Improving a nanobody against bacterial acylphosphatase

The target is a bacterial acylphosphatase: MPSIKRIHLIIHGIVQGVNFRFSTRQKALSLGLKGWVRNKKDGSVEAVAEGSEEAISEFIKWCNIGPEMANVTKVQIKEVTASSMLGKFSIEF

The starting nanobody, numbered sequentially along its chain: EVQLVESGGGLVQTGDSLRLSCAASGSTSGINAWAWFRQAPGKQRELVARVTISGSTKYADFAKVRFTISRDTAKQTVYLQMSSLRPEDTAVYYCAVDKGDLEYWGQGTQVTVSS

The two are predicted to dock like this:
């Protein structure tokens, strides 16, 4: 059976004010992922993404790079239990 | 830089309606989303409602029936129409926008609902 995977990411670096959340949404939508992305007060970007293992793998690769203006220095990833339903990938506050 | 000024708050009675306004000024091109948050004494700030540039809306559970977010794009203004107000709606209401991958926040407007 194809497995559905949900991950929680914290993305560190020069990642706010560089179009990261918009670009993340576009990438997630292109991969058919559900979830969300937001800016954290400490300057990092937080995301939750859910979808096929293949789509999640590609998403993680992209998050380690980010958009052109970003400088990603660390990505913390945790696989999480899919306990609540996620909608179409959205940018959150 | 975007500056946000909320208005329309005040003291009202249980059951009343109130419309909050948030006027955006400065460099307002490129705003992708508008939101209202509120913070009651001793509580964490919470989302009330959000609307995106595409028109997609999201409401907190307590707001889904009683509150409506809307925009006047010509005036660079976002509104929160609140109806059937209750004492638990007492809070400082903040306007926020998402522009250029950053959030901008207003100073807040007090809403007090008496029984």
């Amino acid at each position: 059976m194809p497995s559905i995977k949900r991950i929680h990411l914290i993305i560190h670096g020069i990642v706010q004010g560089v179009n990261f959340r918009f670009s993340t949404r576009q990438k997630a939508l292109s991969l058919g992922l559900k979830g969300w992305v937001r800016n954290k007060k400490d300057g990092s970007v937080e995301a939750v993404a859910e979808g096929s293992e293949e789509a999640i793998s590609e998403f993680i690769k992209w998050c380690n790079i980010g958009p052109e203006m970003a400088n990603v220095t660390k990505v913390q990833i945790k696989e999480v239990t899919a306990s609540s339903m996620l909608g179409k990938f959205s940018i959150e506050f | 830089e975007v500056q946000l000024v909320e208005s329309g708050g005040g003291l009202v009675q249980t059951g009343d309606s109130l419309r909050l306004s948030c006027a955006a000024s400065g460099s307002t091109s490129g705003i992708n989303a508008w939101a209202w948050f509120r913070q009651a004494p001793g509580k964490q700030r919470e989302l009330v409602a959000r609307v995106t540039i595409s028109g997609s809306t999201k409401y907190a559970d307590f707001a889904k029936v009683r509150f409506t977010i809307s925009r006047d794009t010509a005036k660079q203004t976002v509104y929160l129409q609140m109806s059937s107000l209750r004492p638990e709606d007492t809070a400082v209401y903040y306007c926020a926008v998402d522009k250029g991958d950053l959030e901008y926040w207003g100073q807040g407007t007090q809403v007090t609902v008496s029984s």

All structures and binding effects here come from computation, and none has been measured.

1. R50Q+D98I+G100L ranks far higher than the starting design. In CDR3, Asp98 gives up a salt bridge to target Arg21, but Ile98 keeps the contact with target Phe93 and adds Ile91. Leu100 meets target Phe22, which glycine did not reach. In CDR2, Gln50 trades arginine's contact with target Phe93 for hydrogen bonds to Glu92 and the Phe93 backbone. The pose shifts, and binder Asp101 lets go of target Gly17. Covering more nonpolar surface plausibly helps, though no swap can be credited alone. This mutant becomes the parent, the best design so far, on which the next swaps are made.

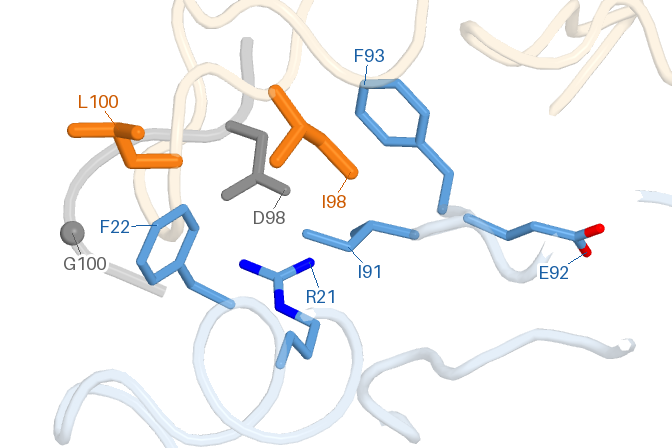
D98I and G100L beside target Arg21, Phe22 and Ile91 to Phe93, with old side chains gray, new ones orange and target residues blue. These views use one predicted model apiece and draw its polar contacts as dashes; a bond that most other predictions lack is treated as absent in the text.

2. With I53V+L100F+D101Q, predicted affinity is much lower than the parent's. Neutral Gln101 loses aspartate's salt bridge to target Arg21 and one of its hydrogen bonds to that residue. Phe100, although larger than leucine, only grazes target Phe22 and Ile91. Position 53 in CDR2 stays at the fringe of target Arg25, so the CDR3 swaps are the likelier causes. The parent stays.

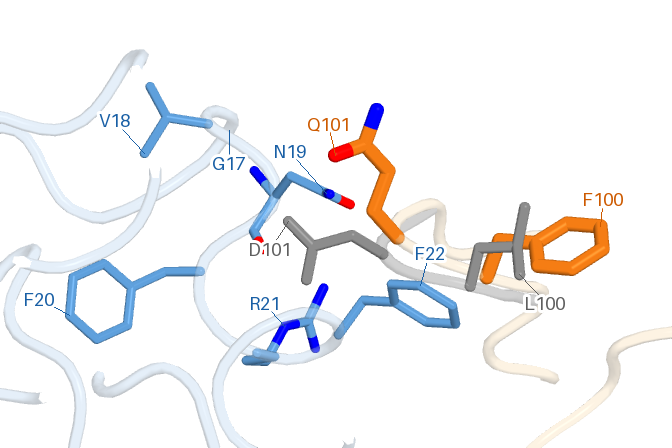
D101Q and L100F beside target residues Gly17 to Phe22.

3. S54R+S56A+D101Y is predicted to bind far worse, and the mutant cannot be placed reliably on the target. The two CDR2 serines had only marginal contacts. Asp101, however, bonded to the backbone of target Asn19 and Arg21 and paired with the Arg21 charge. A bulky, neutral tyrosine probably cannot reproduce that arrangement. The swaps are dropped.

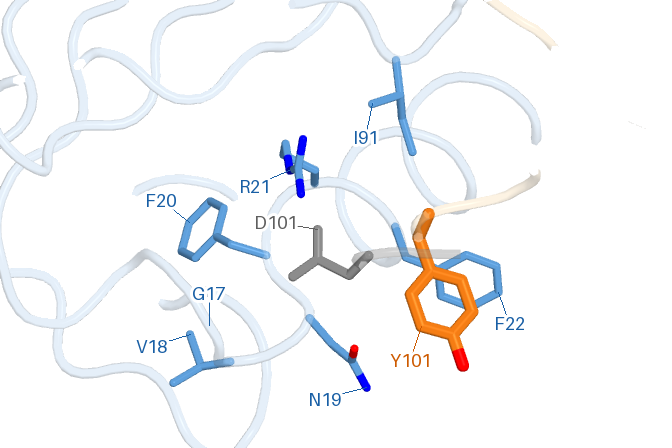
D101Y with target Gly17 to Phe22 and Ile91.

4. I98N+E103Q ranks far below the parent, with no trustworthy model of the complex. Asparagine puts a polar amide where Ile98 lay against target Ile91 and Phe93. Glutamine keeps the length of CDR3's Glu103 but removes the charge that paired with target Arg21. Either loss could matter, and neither swap is kept.

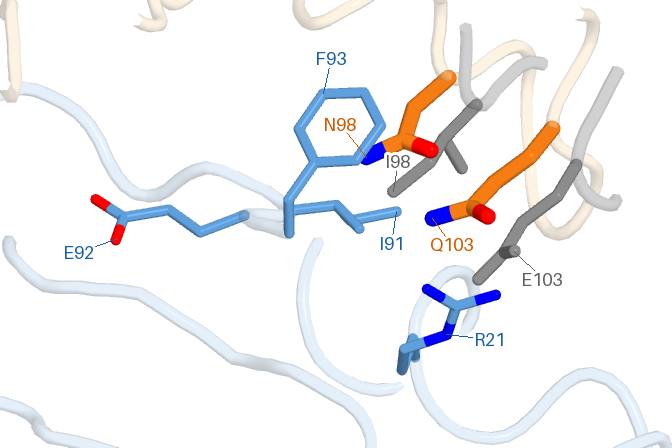
I98N and E103Q near target Arg21, Ile91, Glu92 and Phe93.

5. S54D+I98L is predicted to diminish binding sharply. Leu98 still touches target Phe93 but meets Glu92 in place of Ile91, while Asp54 rests against target Lys88 without forming a salt bridge. Binder Asn32 and Asp101 also lose hydrogen bonds to target Arg25 and the Arg21 backbone, respectively. Leucine and isoleucine differ only in branching, so shape may matter at 98, although the added acid could share the blame. The parent is unchanged.

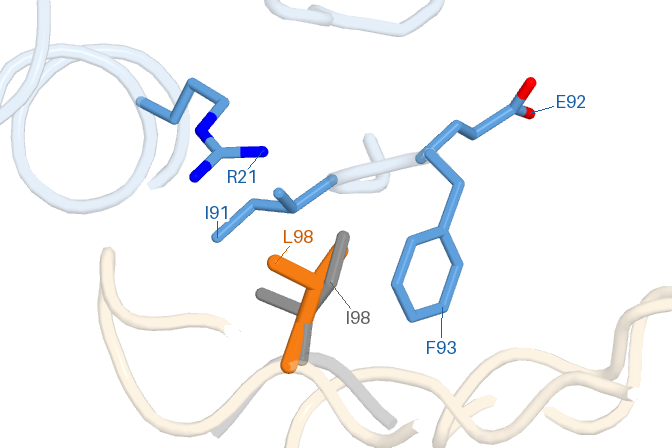
I98L among target Arg21, Ile91, Glu92 and Phe93.

6. The CDR2 mutant T52K+I53D ranks lower. It gains salt bridges from Lys52 to target Glu92 and from Asp53 to target Arg25. Yet threonine's contact with target Ser90 disappears, binder Gln50 leaves Glu92, and binder Asn32 loses its hydrogen bond to Arg25. The new charges seem to displace existing partners without repaying the loss, and they are discarded.

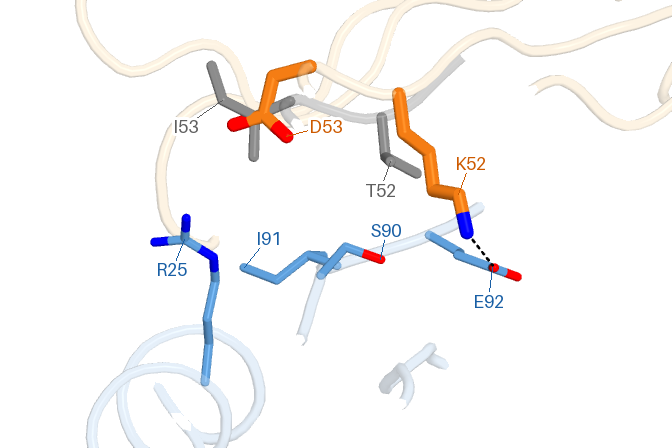
T52K and I53D with target Arg25, Ser90, Ile91 and Glu92.

7. For L102I+E103D, both in CDR3, predicted affinity is higher. The shorter Asp103 keeps the salt bridge to target Arg21 while giving up glutamate's contact with Phe93. Ile102 just brushes Arg21, where leucine had no consistent partner. These contacts do not explain the gain, though they show that either acid can reach the arginine. This mutant is the new parent.

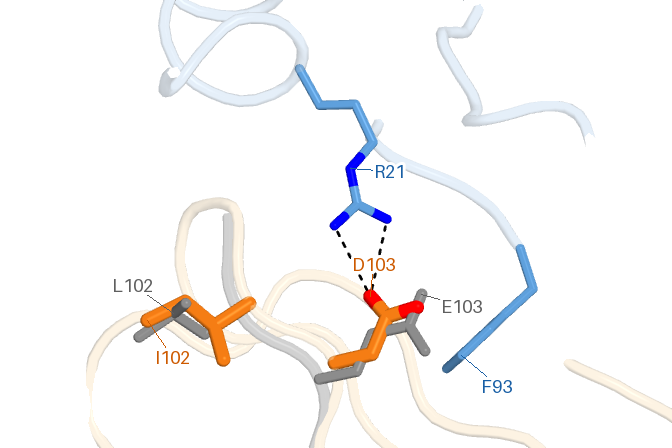
E103D and L102I near target Arg21 and Phe93.

8. N32L+A33S, in CDR1, is predicted to boost binding. Asn32 touched only target Ile91 in the parent, whereas Leu32 also lies against Phe22 and Arg25, whose long side chain offers some nonpolar surface. Ser33 exchanges alanine's contact with target Phe93 for a hydrogen bond to the Ile91 backbone. Binder Ser54 now meets target Lys88, and binder Asp101 adds a bond to the Phe22 backbone. The pair appears to tie the target's helix and tail to the same binder loop, and both swaps are carried forward.

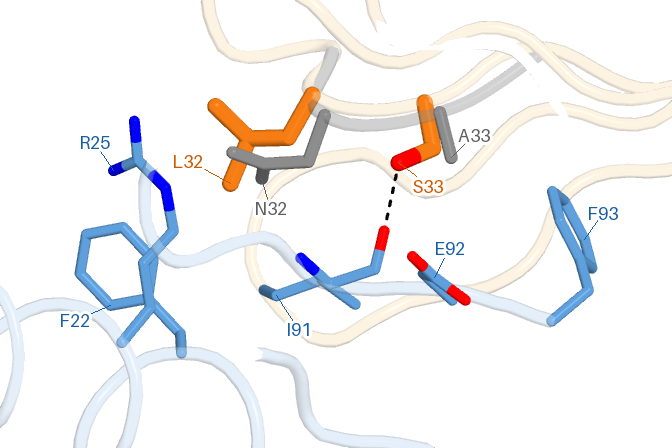
N32L and A33S with target Phe22, Arg25 and Ile91 to Phe93.

9. S33Y+D101A ranks far lower than this new parent and yields no dependable binding pose. Alanine has no carboxylate to bond with the backbone of target Asn19, Arg21 and Phe22 or to balance the Arg21 charge. Tyrosine may also be too large for the spot where Ser33 reached the target's Ile91 backbone. Both swaps are set aside.

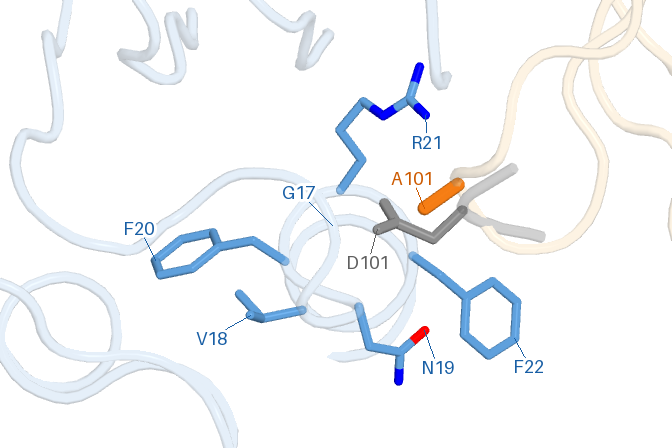
D101A, overlaid on the parent's pose, beside target Gly17 to Phe22.

10. The mutant L32S+K58P is predicted to bind worse. Small, polar Ser32 abandons target Phe22 and Arg25 and scarcely reaches Ile91. Pro58, in CDR2, cannot keep lysine's salt bridge to target Glu92. Binder Ser33, Gln50 and Asp101 each lose a hydrogen bond as well, and a few new contacts with target Phe93 and Arg21 apparently do not compensate. The parent stands.

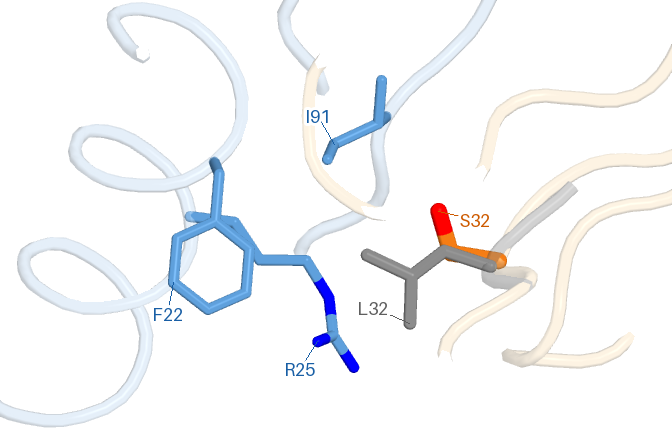
L32S facing target Phe22, Arg25 and Ile91.

11. Predicted affinity is far lower with A35V+T52V+S54Y. Val35 in CDR1 still touches target Phe93, and Val52 still touches target Ser90, so neither finds a new partner. Tyr54 only skims target Arg25 and Lys88, and binder Gln50 loses its hydrogen bond to target Glu92. Extra bulk may disturb the fit around the target's tail, but these modest contact changes do not fully account for so large a drop. None of the swaps is retained.

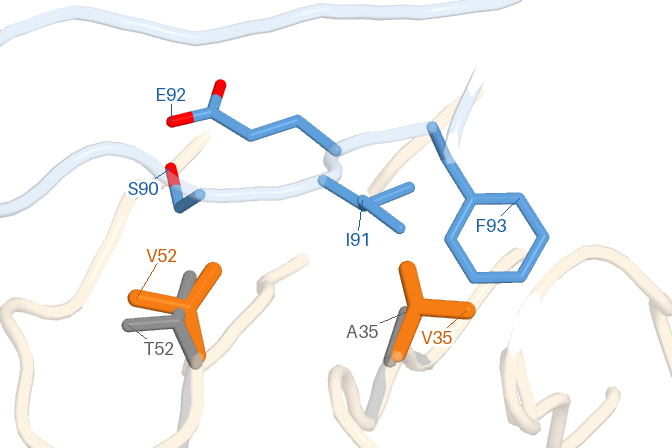
T52V and A35V along target Ser90 to Phe93.

12. Q50N+L100F+D103T ranks far below the parent, and its placement on the target is uncertain. Asparagine is one carbon shorter than Gln50 and may not reach both target Glu92 and the Phe93 backbone. Threonine removes the charge that paired with target Arg21, and phenylalanine again replaces the leucine facing target Phe22. With three contact sites changed together, the cause cannot be singled out. The parent stays.

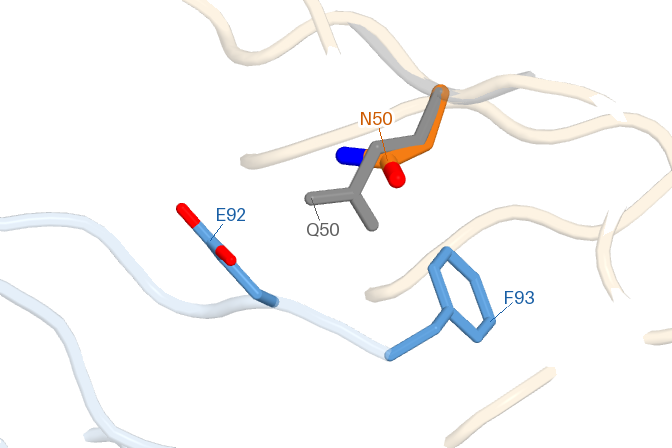
Q50N, superimposed on the parent's pose, near target Glu92 and Phe93.

13. S33A+I98P is predicted to diminish binding greatly. Without a hydroxyl, Ala33 loses the hydrogen bond to the target's Ile91 backbone. Pro98 keeps contact with target Ile91 and Phe93 but not Glu92, and binder Leu32 and Asp101 lose their contacts with target Phe22. Alanine at 33 was present in earlier parents, so proline's constraint on the CDR3 backbone may be the larger problem. Neither swap is adopted.

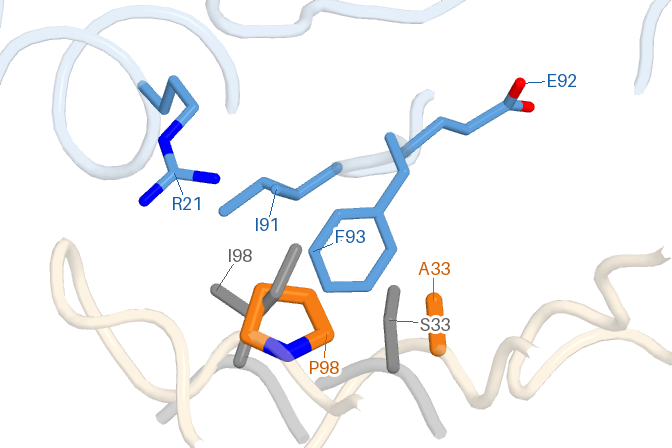
I98P and S33A with target Arg21 and Ile91 to Phe93.

14. A35V+I98N is predicted to bind much worse. Asn98 still meets target Ile91 and Phe93, but an amide is a poor chemical match for those nonpolar side chains. Val35 keeps its contact with Phe93. As in the earlier mutant containing A35V, binder Gln50 loses its hydrogen bond to target Glu92, hinting that valine crowds this region. The parent is kept.

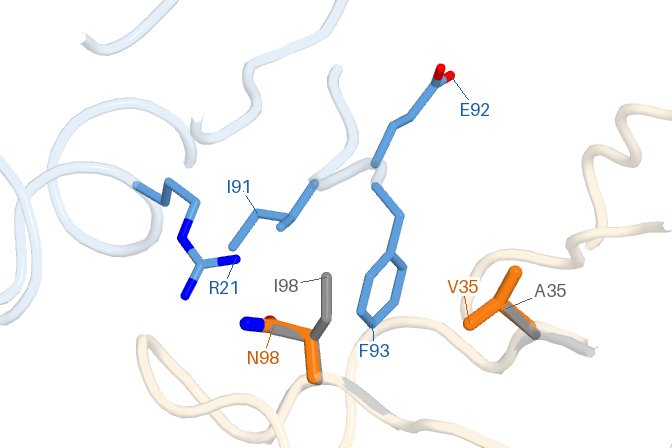
I98N and A35V around target Arg21 and Ile91 to Phe93.

15. L32T+I98V+D103L ranks far lower. The nanobody is modelled in a different pose: Thr32 bonds to the backbone of target Gly17, Val98 lies against target Gly17 to Asn19 and Met69, and Leu103 touches target Asn19. Shrinking two nonpolar side chains while removing an acid that paired with target Arg21 probably leaves too little to favor the original arrangement. These swaps are dropped.

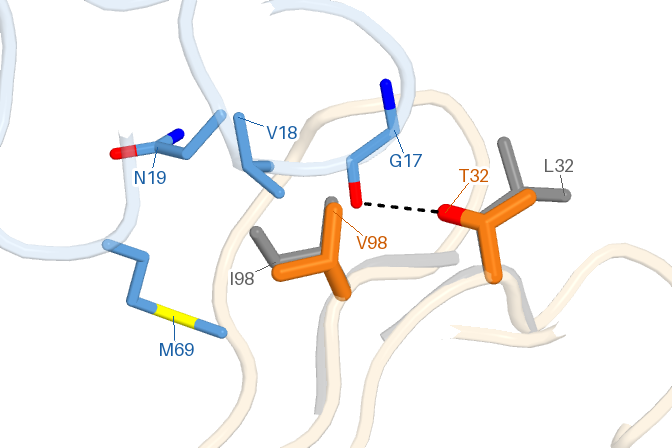
I98V and L32T, with the parent laid onto the mutant's pose, near target Gly17, Val18, Asn19 and Met69.

16. With L32A+S33D, predicted affinity is much lower. Asp33 gains a salt bridge to target Arg25 but loses serine's bond to the Ile91 backbone. Ala32 is too short to cover target Phe22 and Ile91. The pose shifts, and binder Gln50 exchanges its hydrogen bonds to target Glu92 and Phe93 for one to the Ile91 backbone. Again, a charge pair with Arg25 does not seem to repay the contacts lost. The parent remains.

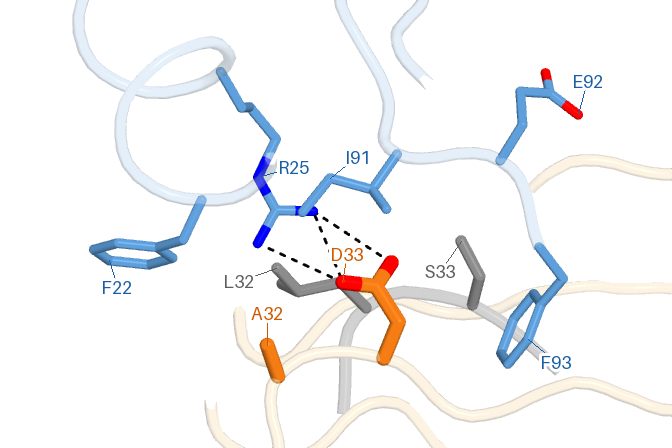
S33D and L32A beside target Phe22, Arg25 and Ile91 to Phe93.

17. The CDR3 mutant A96Y+L100Q is predicted to bind far worse, and no convincing complex emerges. Ala96 sits directly against target Phe93, so a tyrosine ring could take up space that the target needs. Glutamine puts a polar tip where Leu100 met target Phe22. Both explanations are plausible, and neither swap is kept.

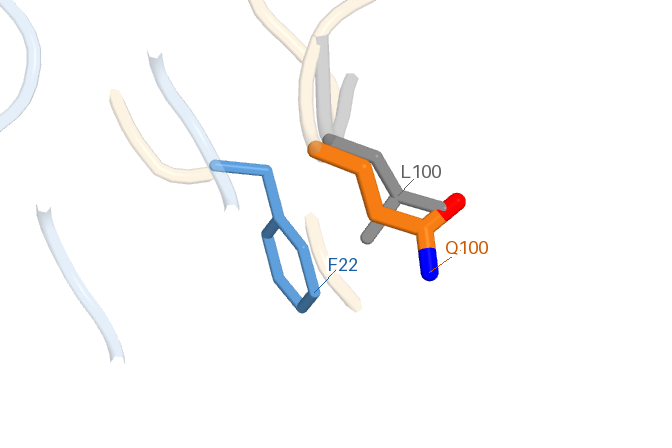
L100Q next to target Phe22.

18. L100S+D101W ranks far below the parent, again without a reliable pose. Serine offers little surface to target Phe22. Tryptophan replaces a compact acid with a large ring that can neither pair with the charge of target Arg21 nor accept hydrogen bonds as aspartate does. The parent is retained.

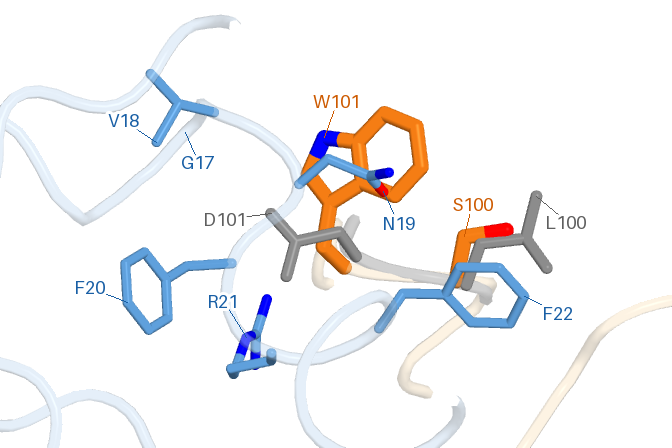
D101W and L100S, overlaid on the parent's pose, beside target Gly17 to Phe22.

The best design overall is mutant 8, which carries N32L+A33S+R50Q+D98I+G100L+L102I+E103D. It ranks far higher than the start, and its interface is predicted with confidence: EVQLVESGGGLVQTGDSLRLSCAASGSTSGILSWAWFRQAPGKQRELVAQVTISGSTKYADFAKVRFTISRDTAKQTVYLQMSSLRPEDTAVYYCAVIKLDIDYWGQGTQVTVSS

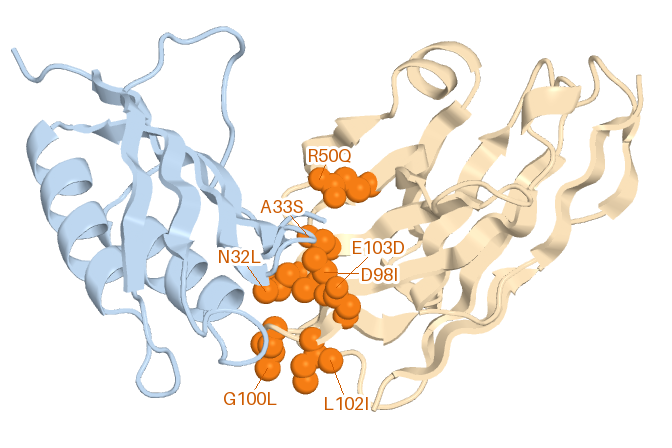
The final complex, with the target pale blue, the binder pale orange and side chains that differ from the start as orange spheres.

The predictions favor a binder that holds two parts of this target at once: the start of the helix around Arg21 and Phe22, and the tail ending at Phe93. Because swaps always came in groups, the preferences at individual positions are inferences.

At the helix, the predictions favor acids. Binder Asp101 bonds to the backbone of target Asn19, Arg21 and Phe22 and forms a salt bridge with Arg21, and every mutant replacing it ranks far lower. A second acid at binder position 103 pairs with the same arginine, with aspartate in the best design.

Across helix and tail, they favor medium-sized aliphatic side chains: binder Leu32 against target Phe22, Arg25 and Ile91, Leu100 against Phe22, and Ile98 against Ile91 to Phe93. Target Phe93 also meets binder Ala35, Ala96 and framework Phe37, and the two alanines appear best left small. Polar partners complete the hold on the tail, with binder Ser33 and Gln50 bonding to its backbone, and Gln50 and Lys58 engaging target Glu92.

The predictions argue against neutralizing either CDR3 acid, making positions 32, 98 or 100 small or polar, adding bulk around target Phe93, or pursuing new salt bridges at the expense of existing hydrogen bonds and nonpolar contacts.